The target is subunit IIB of a PTS mannose/fructose/sorbose transporter from Erysipelotrichaceae. Its binding site spans a helix rich in methionine and alanine, neighbouring strands, and loops bearing several arginines.

Target sequence: MQKVLISEIHQNREEETRMIRLLRIDERLIHGQVATTWTRQLGVNAIVVANDEAADNELVTMTLRMAAPPGIRVAVKNLRGAVNLLNDKRIADMKILIVADKPKDALELVRQVPGIPSVNIGNFGRVGDRHQRRSLTENFSASEEELEQLREMAELVRCEVQVLPTLPKRDLKQFL

Starting 64-residue minibinder: DFYDEFLGEEEFTEKQVKKYKKGGKEFIDYLKKKYPDFTDEETKSLQKNFRINLKKYSKKYKNL

Backbone model:
């Protein structure tokens, strides 16, 4: 049996057993068809939303839990709580999509949570103060500070621009 | 227990059902105003998820 074929089979098996399947940056957090397509593509049974504002608001928290596809479990945590949850061995059997709404929080998750295989750059920079941001892609804009956070994150973990799972992956470094 | 919250096995009271049904409609309206390119397919997807999840969490009060 060729060495390459054995390596491919081994690699596919590790990906199927990994607890954390992806960290996605999306300013809408959990919404619509995008959330549905990603949960199916990744084969997850849970979403962890790491967001201080959402976790401090009961209505927002419950709206996010109801926005997820039926049968997907959702935890909405402030950033510290998300780090604590994701480092807890008692959930090791879950298959998890992590969602953050900004580069700063994603960088902190990458630093504090082992086992994040890659970061997906979804939608960011269309909400809030946009005068300091420049467009990296049609769906992603960043300020100089956010660019520095993205550069720092890309040195720690593979980062890919891909709004939908059916689109080609593009290396985030090509835009930095 | 934070595991119970993560597992999503809660049941909603009648007051919560009314609150979250209204909040779900307001959330969709907010998204449509905020994102001009928010599609009808995204709206339908959210409405479907809200309906199913709200029924799931409110099975004790599903006639309300």
């Amino acid at each position: 049996m060729q060495k390459v074929l054995i390596s491919e089979i081994h690699q596919n098996r590790e990906e199927e057993t990994r607890m954390i399947r992806l960290l996605r940056i999306d300013e809408r957090l959990i919404h619509g068809q995008v959330a549905t397509t990603w949960t199916r593509q990744l084969g997850v049974n849970a979403i962890v939303v790491a967001n201080d504002e959402a976790a401090d608001n009961e209505l927002v928290t419950m709206t996010l839990r109801m926005a997820a596809p039926p049968g997907i479990r959702v935890a909405v945590k402030n950033l510290r709580g998300a780090v604590n949850l994701l480092n807890d061995k008692r959930i090791a059997d879950m298959k998890i999509l992590i969602v953050a709404d900004k580069p700063k929080d994603a960088l902190e998750l990458v630093r504090q949570v082992p086992g994040i295989p890659s970061v997906n750059i979804g939608n960011f920079g269309r909400v809030g103060d946009r005068h300091q941001r420049r467009s990296l892609t049609e769906n992603f804009s960043a300020s100089e500070e956010e660019l520095e956070q993205l550069r720092e994150m890309a040195e720690l973990v593979r980062c890919e621009v891909q709004v939908l799972p059916t689109l080609p992956k593009r290396d985030l470094k090509q835009f930095l | 227990d934070f595991y119970d919250e993560f597992l999503g096995e809660e049941e909603f009271t009648e007051k919560q059902v009314k609150k979250y049904k209204k909040g779900g409609k307001e959330f969709i309206d907010y998204l449509k105003k905020k994102y001009p390119d928010f599609t009808d397919e995204e709206t339908k997807s959210l409405q479907k998820n809200f309906r199913i999840n709200l029924k799931k969490y409110s099975k004790k009060y599903k006639n309300l």

All structures and binding effects here are computed predictions, not measurements. Residues belong to the binder unless identified as the target's.

## Variant 1: positions 38 and 49

Following F38->T/N49->F, how does predicted binding compare with the starting design?

Result: It is worse. In helix 3, N49 hydrogen-bonds to the backbone of target A67. Phenylalanine still touches that residue but cannot form the bond, a plausible cost. In the preceding loop, T38 also loses F38's faint contact with target R28 and H31.

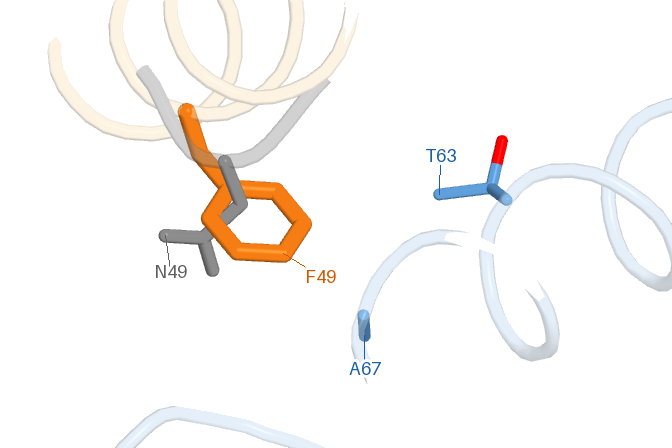
N49->F near target T63 and A67, with the old side chain gray, the new one orange and target residues blue. In every panel, a dashed line is a polar contact in that particular model; some don't hold up in repeat predictions, and the text doesn't count them.

## Variant 2: positions 5 and 10

Is the interaction likely to be reinforced by E5->K/E10->A?

Result: No, it is predicted to weaken, and the binder's placement becomes uncertain. E5 in helix 1 and E10 in the following loop pair with target K77 and R65. Neither replacement can form those salt bridges, and K5 may repel target K77.

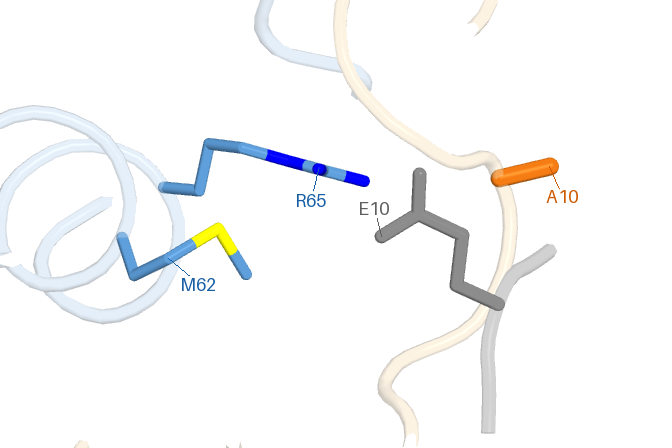
E10->A beside target M62 and R65, laid onto the earlier pose.

## Variant 3: positions 19 and 20

Imagine the best design so far with K19->E/Y20->Q. How would its affinity compare?

Result: Predicted affinity is lower, with no reliable pose. Both original helix 2 residues bond to target E58, and Y20 also covers target L59 and M62. Placing like charges together and removing the ring may both hurt.

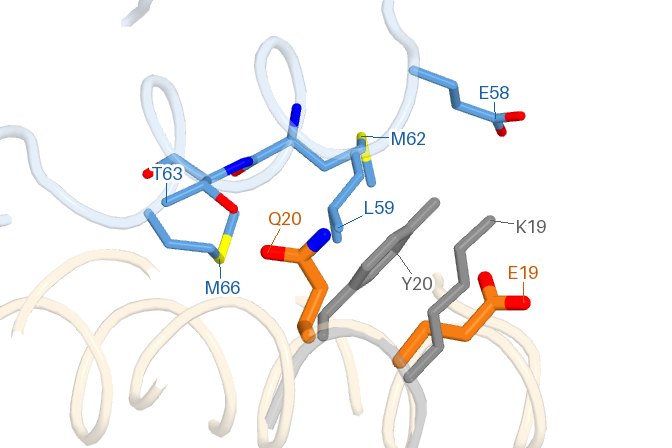
K19->E/Y20->Q near target E58, L59 and M62.

## Variant 4: positions 16 and 41

How does the binder fare after Q16->R/E41->V?

Result: Predicted binding is far worse, and the model cannot place it confidently. Q16 in helix 2 and E41 in helix 3 only graze target E58 and Q33, respectively, so the contacts do not explain so large a drop.

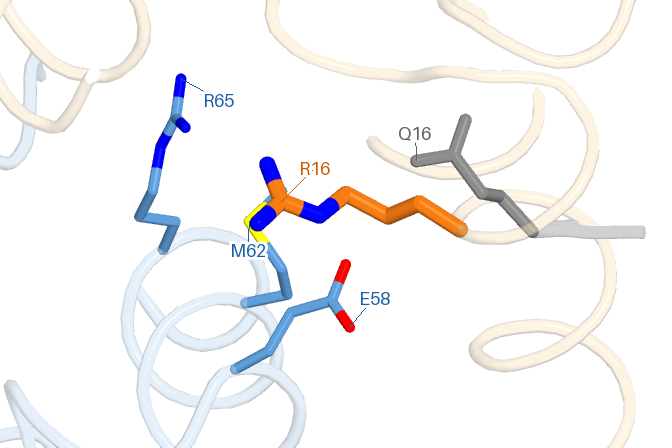
Q16->R near target E58, M62 and R65, laid onto the earlier pose.

## Variant 5: positions 12 and 27

Does F12->L/F27->Y strengthen the interaction?

Result: No, it is predicted to stay about the same. The smaller loop residue L12 keeps target M62 but loses M66. In helix 2, Y27 still meets target T63 and adds a hydrogen bond to the backbone of target I30. Gain and loss may cancel.

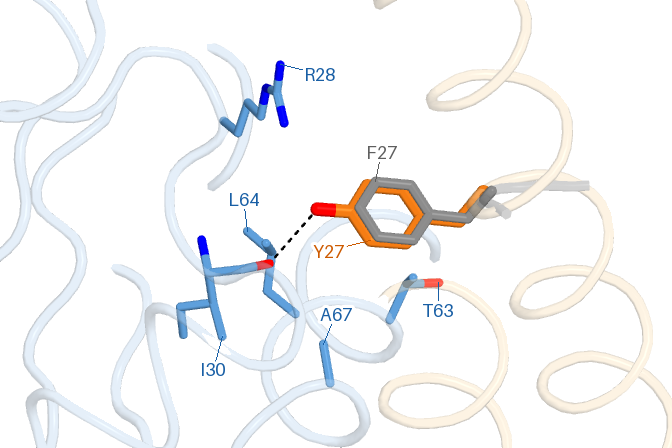
F27->Y near target I30 and T63.

## Variant 6: positions 42 and 52

What affinity would a version with E42->D/I52->K have?

Result: Its predicted affinity is lower. Both helix 3 contacts survive: D42 pairs with target R28, and K52 rests against target P70. The cause is unclear, though shorter reach or a charge beside proline's nonpolar ring could matter.

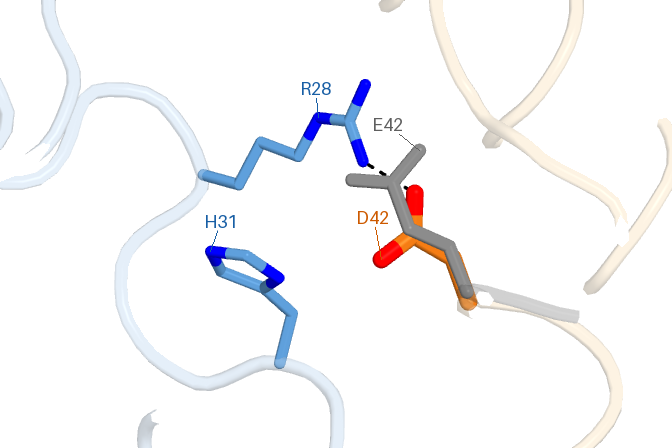
E42->D beside target R28 and H31.

## Variant 7: positions 7 and 10

Following L7->K/E10->Y, how does binding compare with the best design so far?

Result: It is predicted to be worse. In the loop, K7 gains a salt bridge with target D93 and a backbone hydrogen bond to target R73. Y10 trades the salt bridge with target R65 for packing against target M62. The new bonds may not repay that trade.

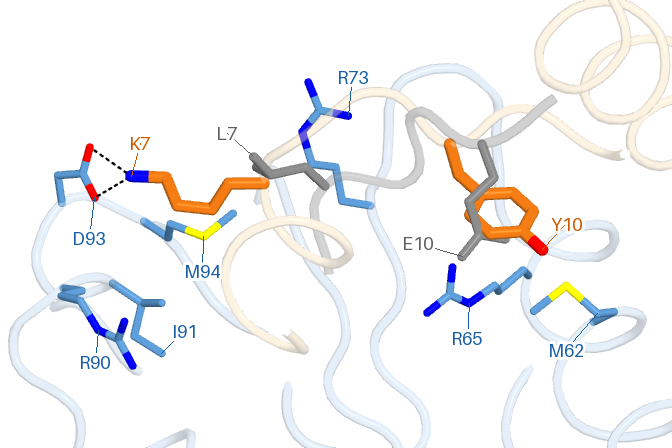
L7->K/E10->Y near target M62, R65, R73 and D93.

## Variant 8: positions 42 and 50

Is E42->K/F50->L likely to reinforce the interaction?

Result: No, it is predicted to weaken greatly, leaving no dependable pose. Lysine puts a positive charge where E42 pairs with target R28. Leucine offers less surface than F50, which lies across target T63, M66 and A67. Either could be responsible.

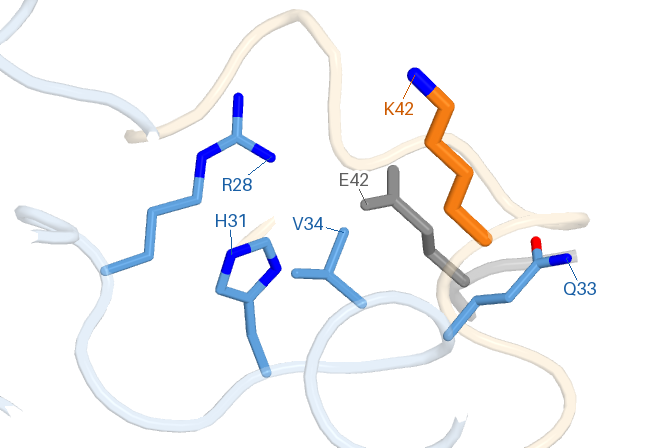
E42->K near target R28 and H31, laid onto the earlier pose.

## Variant 9: positions 7 and 19

Suppose the binder carries L7->F/K19->Y. How would its affinity compare?

Result: Predicted affinity is roughly unchanged. L7 touches only target R73, whereas F7 also reaches a nonpolar patch including target A46, V48, L85 and M94. Y19 gives up the salt bridge with target E58, perhaps offsetting the extra packing.

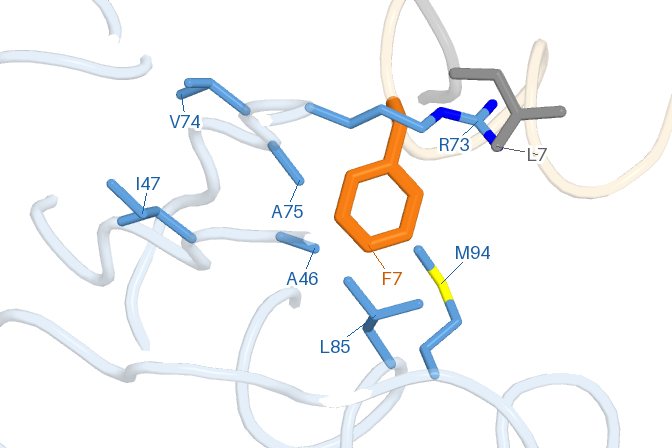
L7->F among target A46, R73, L85 and M94.

## Variant 10: positions 10 and 50

How well does the binder bind after E10->D/F50->E?

Result: Far worse, by prediction, and its position is uncertain. D10 keeps the charge that pairs with target R65, with less reach. E50 brings a charge to the largely nonpolar surface around target M66 and A67, probably the more disruptive change.

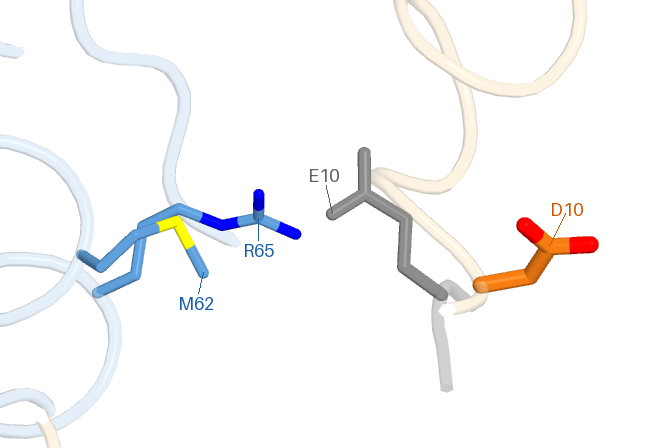
E10->D beside target M62 and R65, laid onto the earlier pose.

## Variant 11: positions 23 and 49

Is the interaction likely to be reinforced by G23->A/N49->H?

Result: Yes, it is predicted to strengthen, and both changes are carried forward. A23 rests its methyl group on target L59 and may steady helix 2. H49 keeps the hydrogen bond to target A67's backbone, adds one to target T36, and extends its packing to target G32, P69 and P70. Unlike phenylalanine, histidine combines a ring with hydrogen bonding, which may suit this spot, though neither change is tested alone.

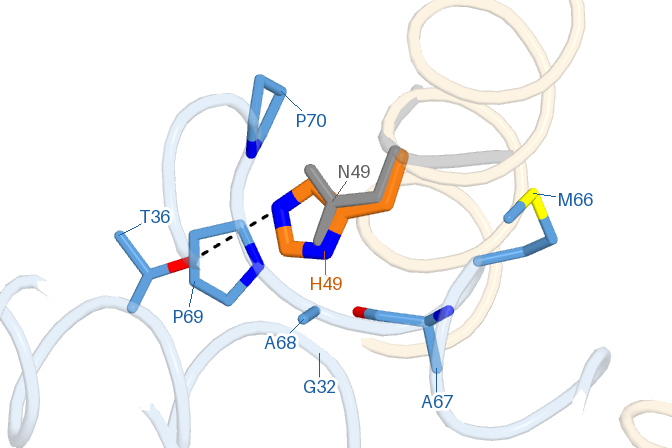
N49->H among target T36, A67, P69 and P70.

## Variant 12: positions 35 and 52

Imagine adding Y35->F/I52->M to the new best design. How would its affinity compare?

Result: Predicted affinity is lower. Without its hydroxyl, the loop's ring keeps target E27, R28 and V127 but loses R126. M52 still touches target P70, while E10's salt bridge disappears. Tyrosine may suit these charged surroundings better, although isoleucine's replacement could also matter.

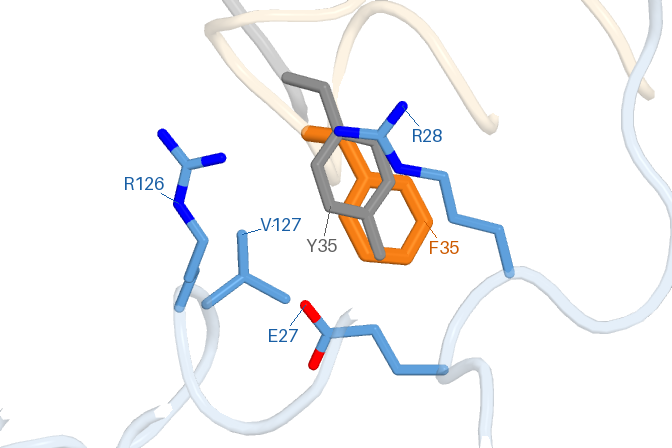
Y35->F near target E27, R28, R126 and V127.

## Variant 13: positions 27 and 57

Following F27->M/Y57->H, how does binding compare with the best design so far?

Result: It is predicted to be better, and both changes are kept. Flexible M27 contacts target H31 instead of T63, while H57 in helix 3 largely withdraws from target M66. Helix 1 gains contacts with target R65, I91 and M94, but E10 loses its salt bridge with target R65, as does D37 with target R28. These mixed shifts do not clearly explain the gain.

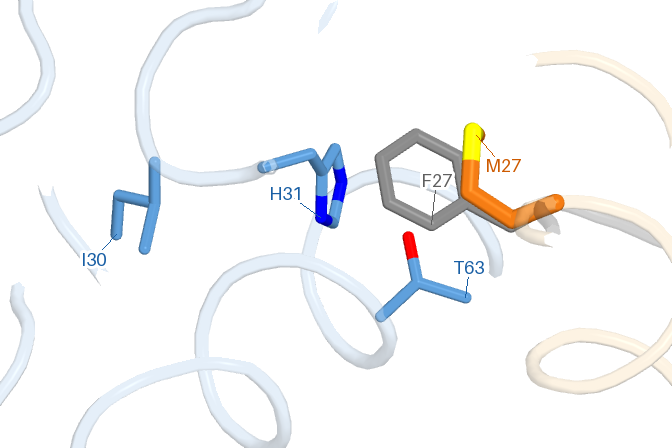
F27->M near target I30, H31 and T63.

## Variant 14: positions 5 and 24

Does E5->D/G24->H strengthen the interaction?

Result: No, it is predicted to remain much as it is. D5 preserves the salt bridge with target K77, suggesting that charge matters more than length here. In helix 2, H24 only brushes target T63, as glycine does.

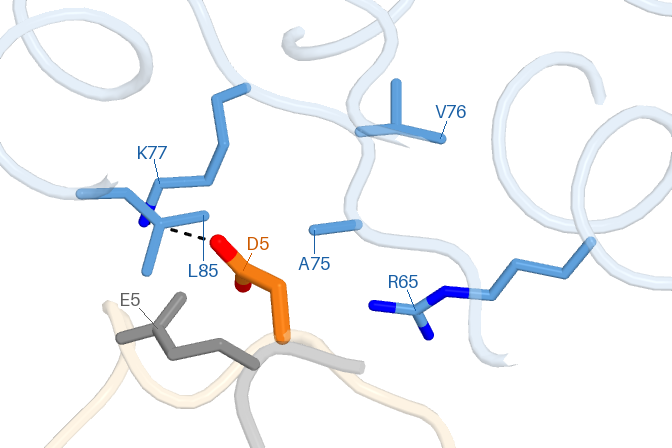
E5->D near target R65 and K77.

## Variant 15: positions 19 and 50

What affinity would a version with K19->Y/F50->V have?

Result: Predicted affinity is far lower, and the binder shifts. Y19 lies against target E58 and M62 without a salt bridge. V50 retains target M66 but loses T63 and A67. Since K19->Y is tolerated in variant 9, suspicion falls on the smaller side chain at 50, though the accompanying changes differ.

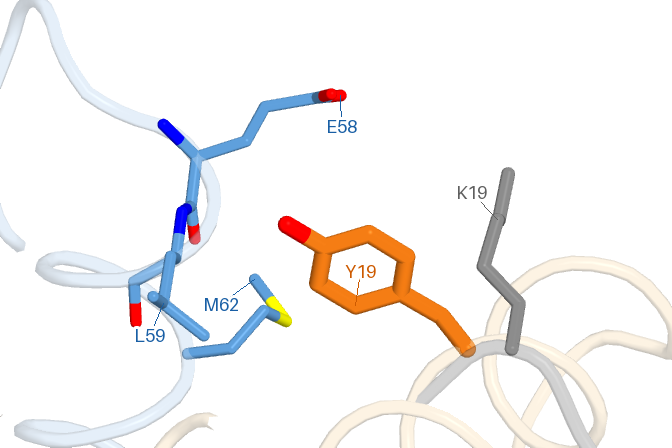
K19->Y near target E58, L59 and M62.

## Variant 16: positions 1 and 5

How does the binder fare after D1->S/E5->D?

Result: Predicted binding is comparable. Neither residue at the N-terminus makes steady target contact. D5 again pairs with target K77, although its backbone hydrogen bond to target R65 is lost.

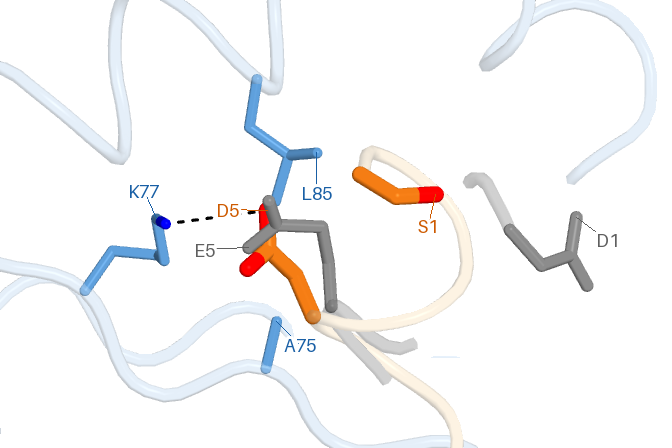
D1->S/E5->D, with target A75, K77 and L85.

## What this target wants

The best design overall is variant 13, carrying G23->A/F27->M/N49->H/Y57->H. It is predicted to bind far better than the starting design, with a confidently modelled interface.

Final sequence: DFYDEFLGEEEFTEKQVKKYKKAGKEMIDYLKKKYPDFTDEETKSLQKHFRINLKKHSKKYKNL

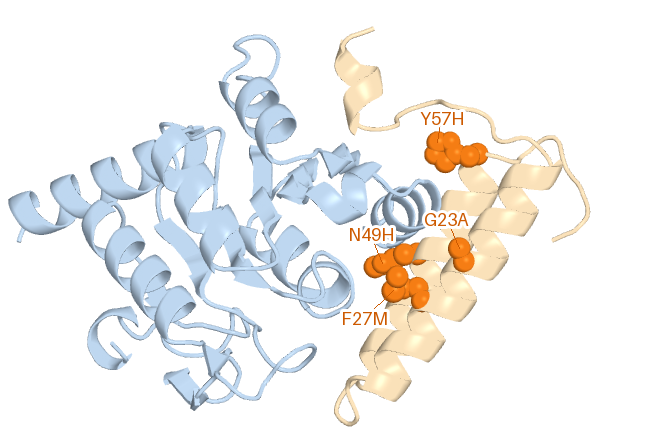
The final complex, with the target pale blue, the binder pale orange and changed side chains as orange spheres.

The predictions favor nonpolar cover for the target helix spanning L59 to A67, supplied by Y20, A23, F50 and L54. Position 50 appears to need its large ring: all variants with leucine, glutamate or valine there fare far worse, though each carries a second change. Beside it, H49 and N53 hydrogen-bond to the target's backbone, and I52 meets target P70. F6, never varied, covers the nonpolar patch on the target's strands.

Around this core, the predictions favor complementary charges: either acid at 5 for target K77, glutamate at 42 for target R28, and lysine at 19 for target E58, although variant 9 manages without it. They also favor keeping Y35 and E10, even though the latter's salt bridge comes and goes. They argue against reversing these charges, shrinking F50, or placing a purely nonpolar ring at 49.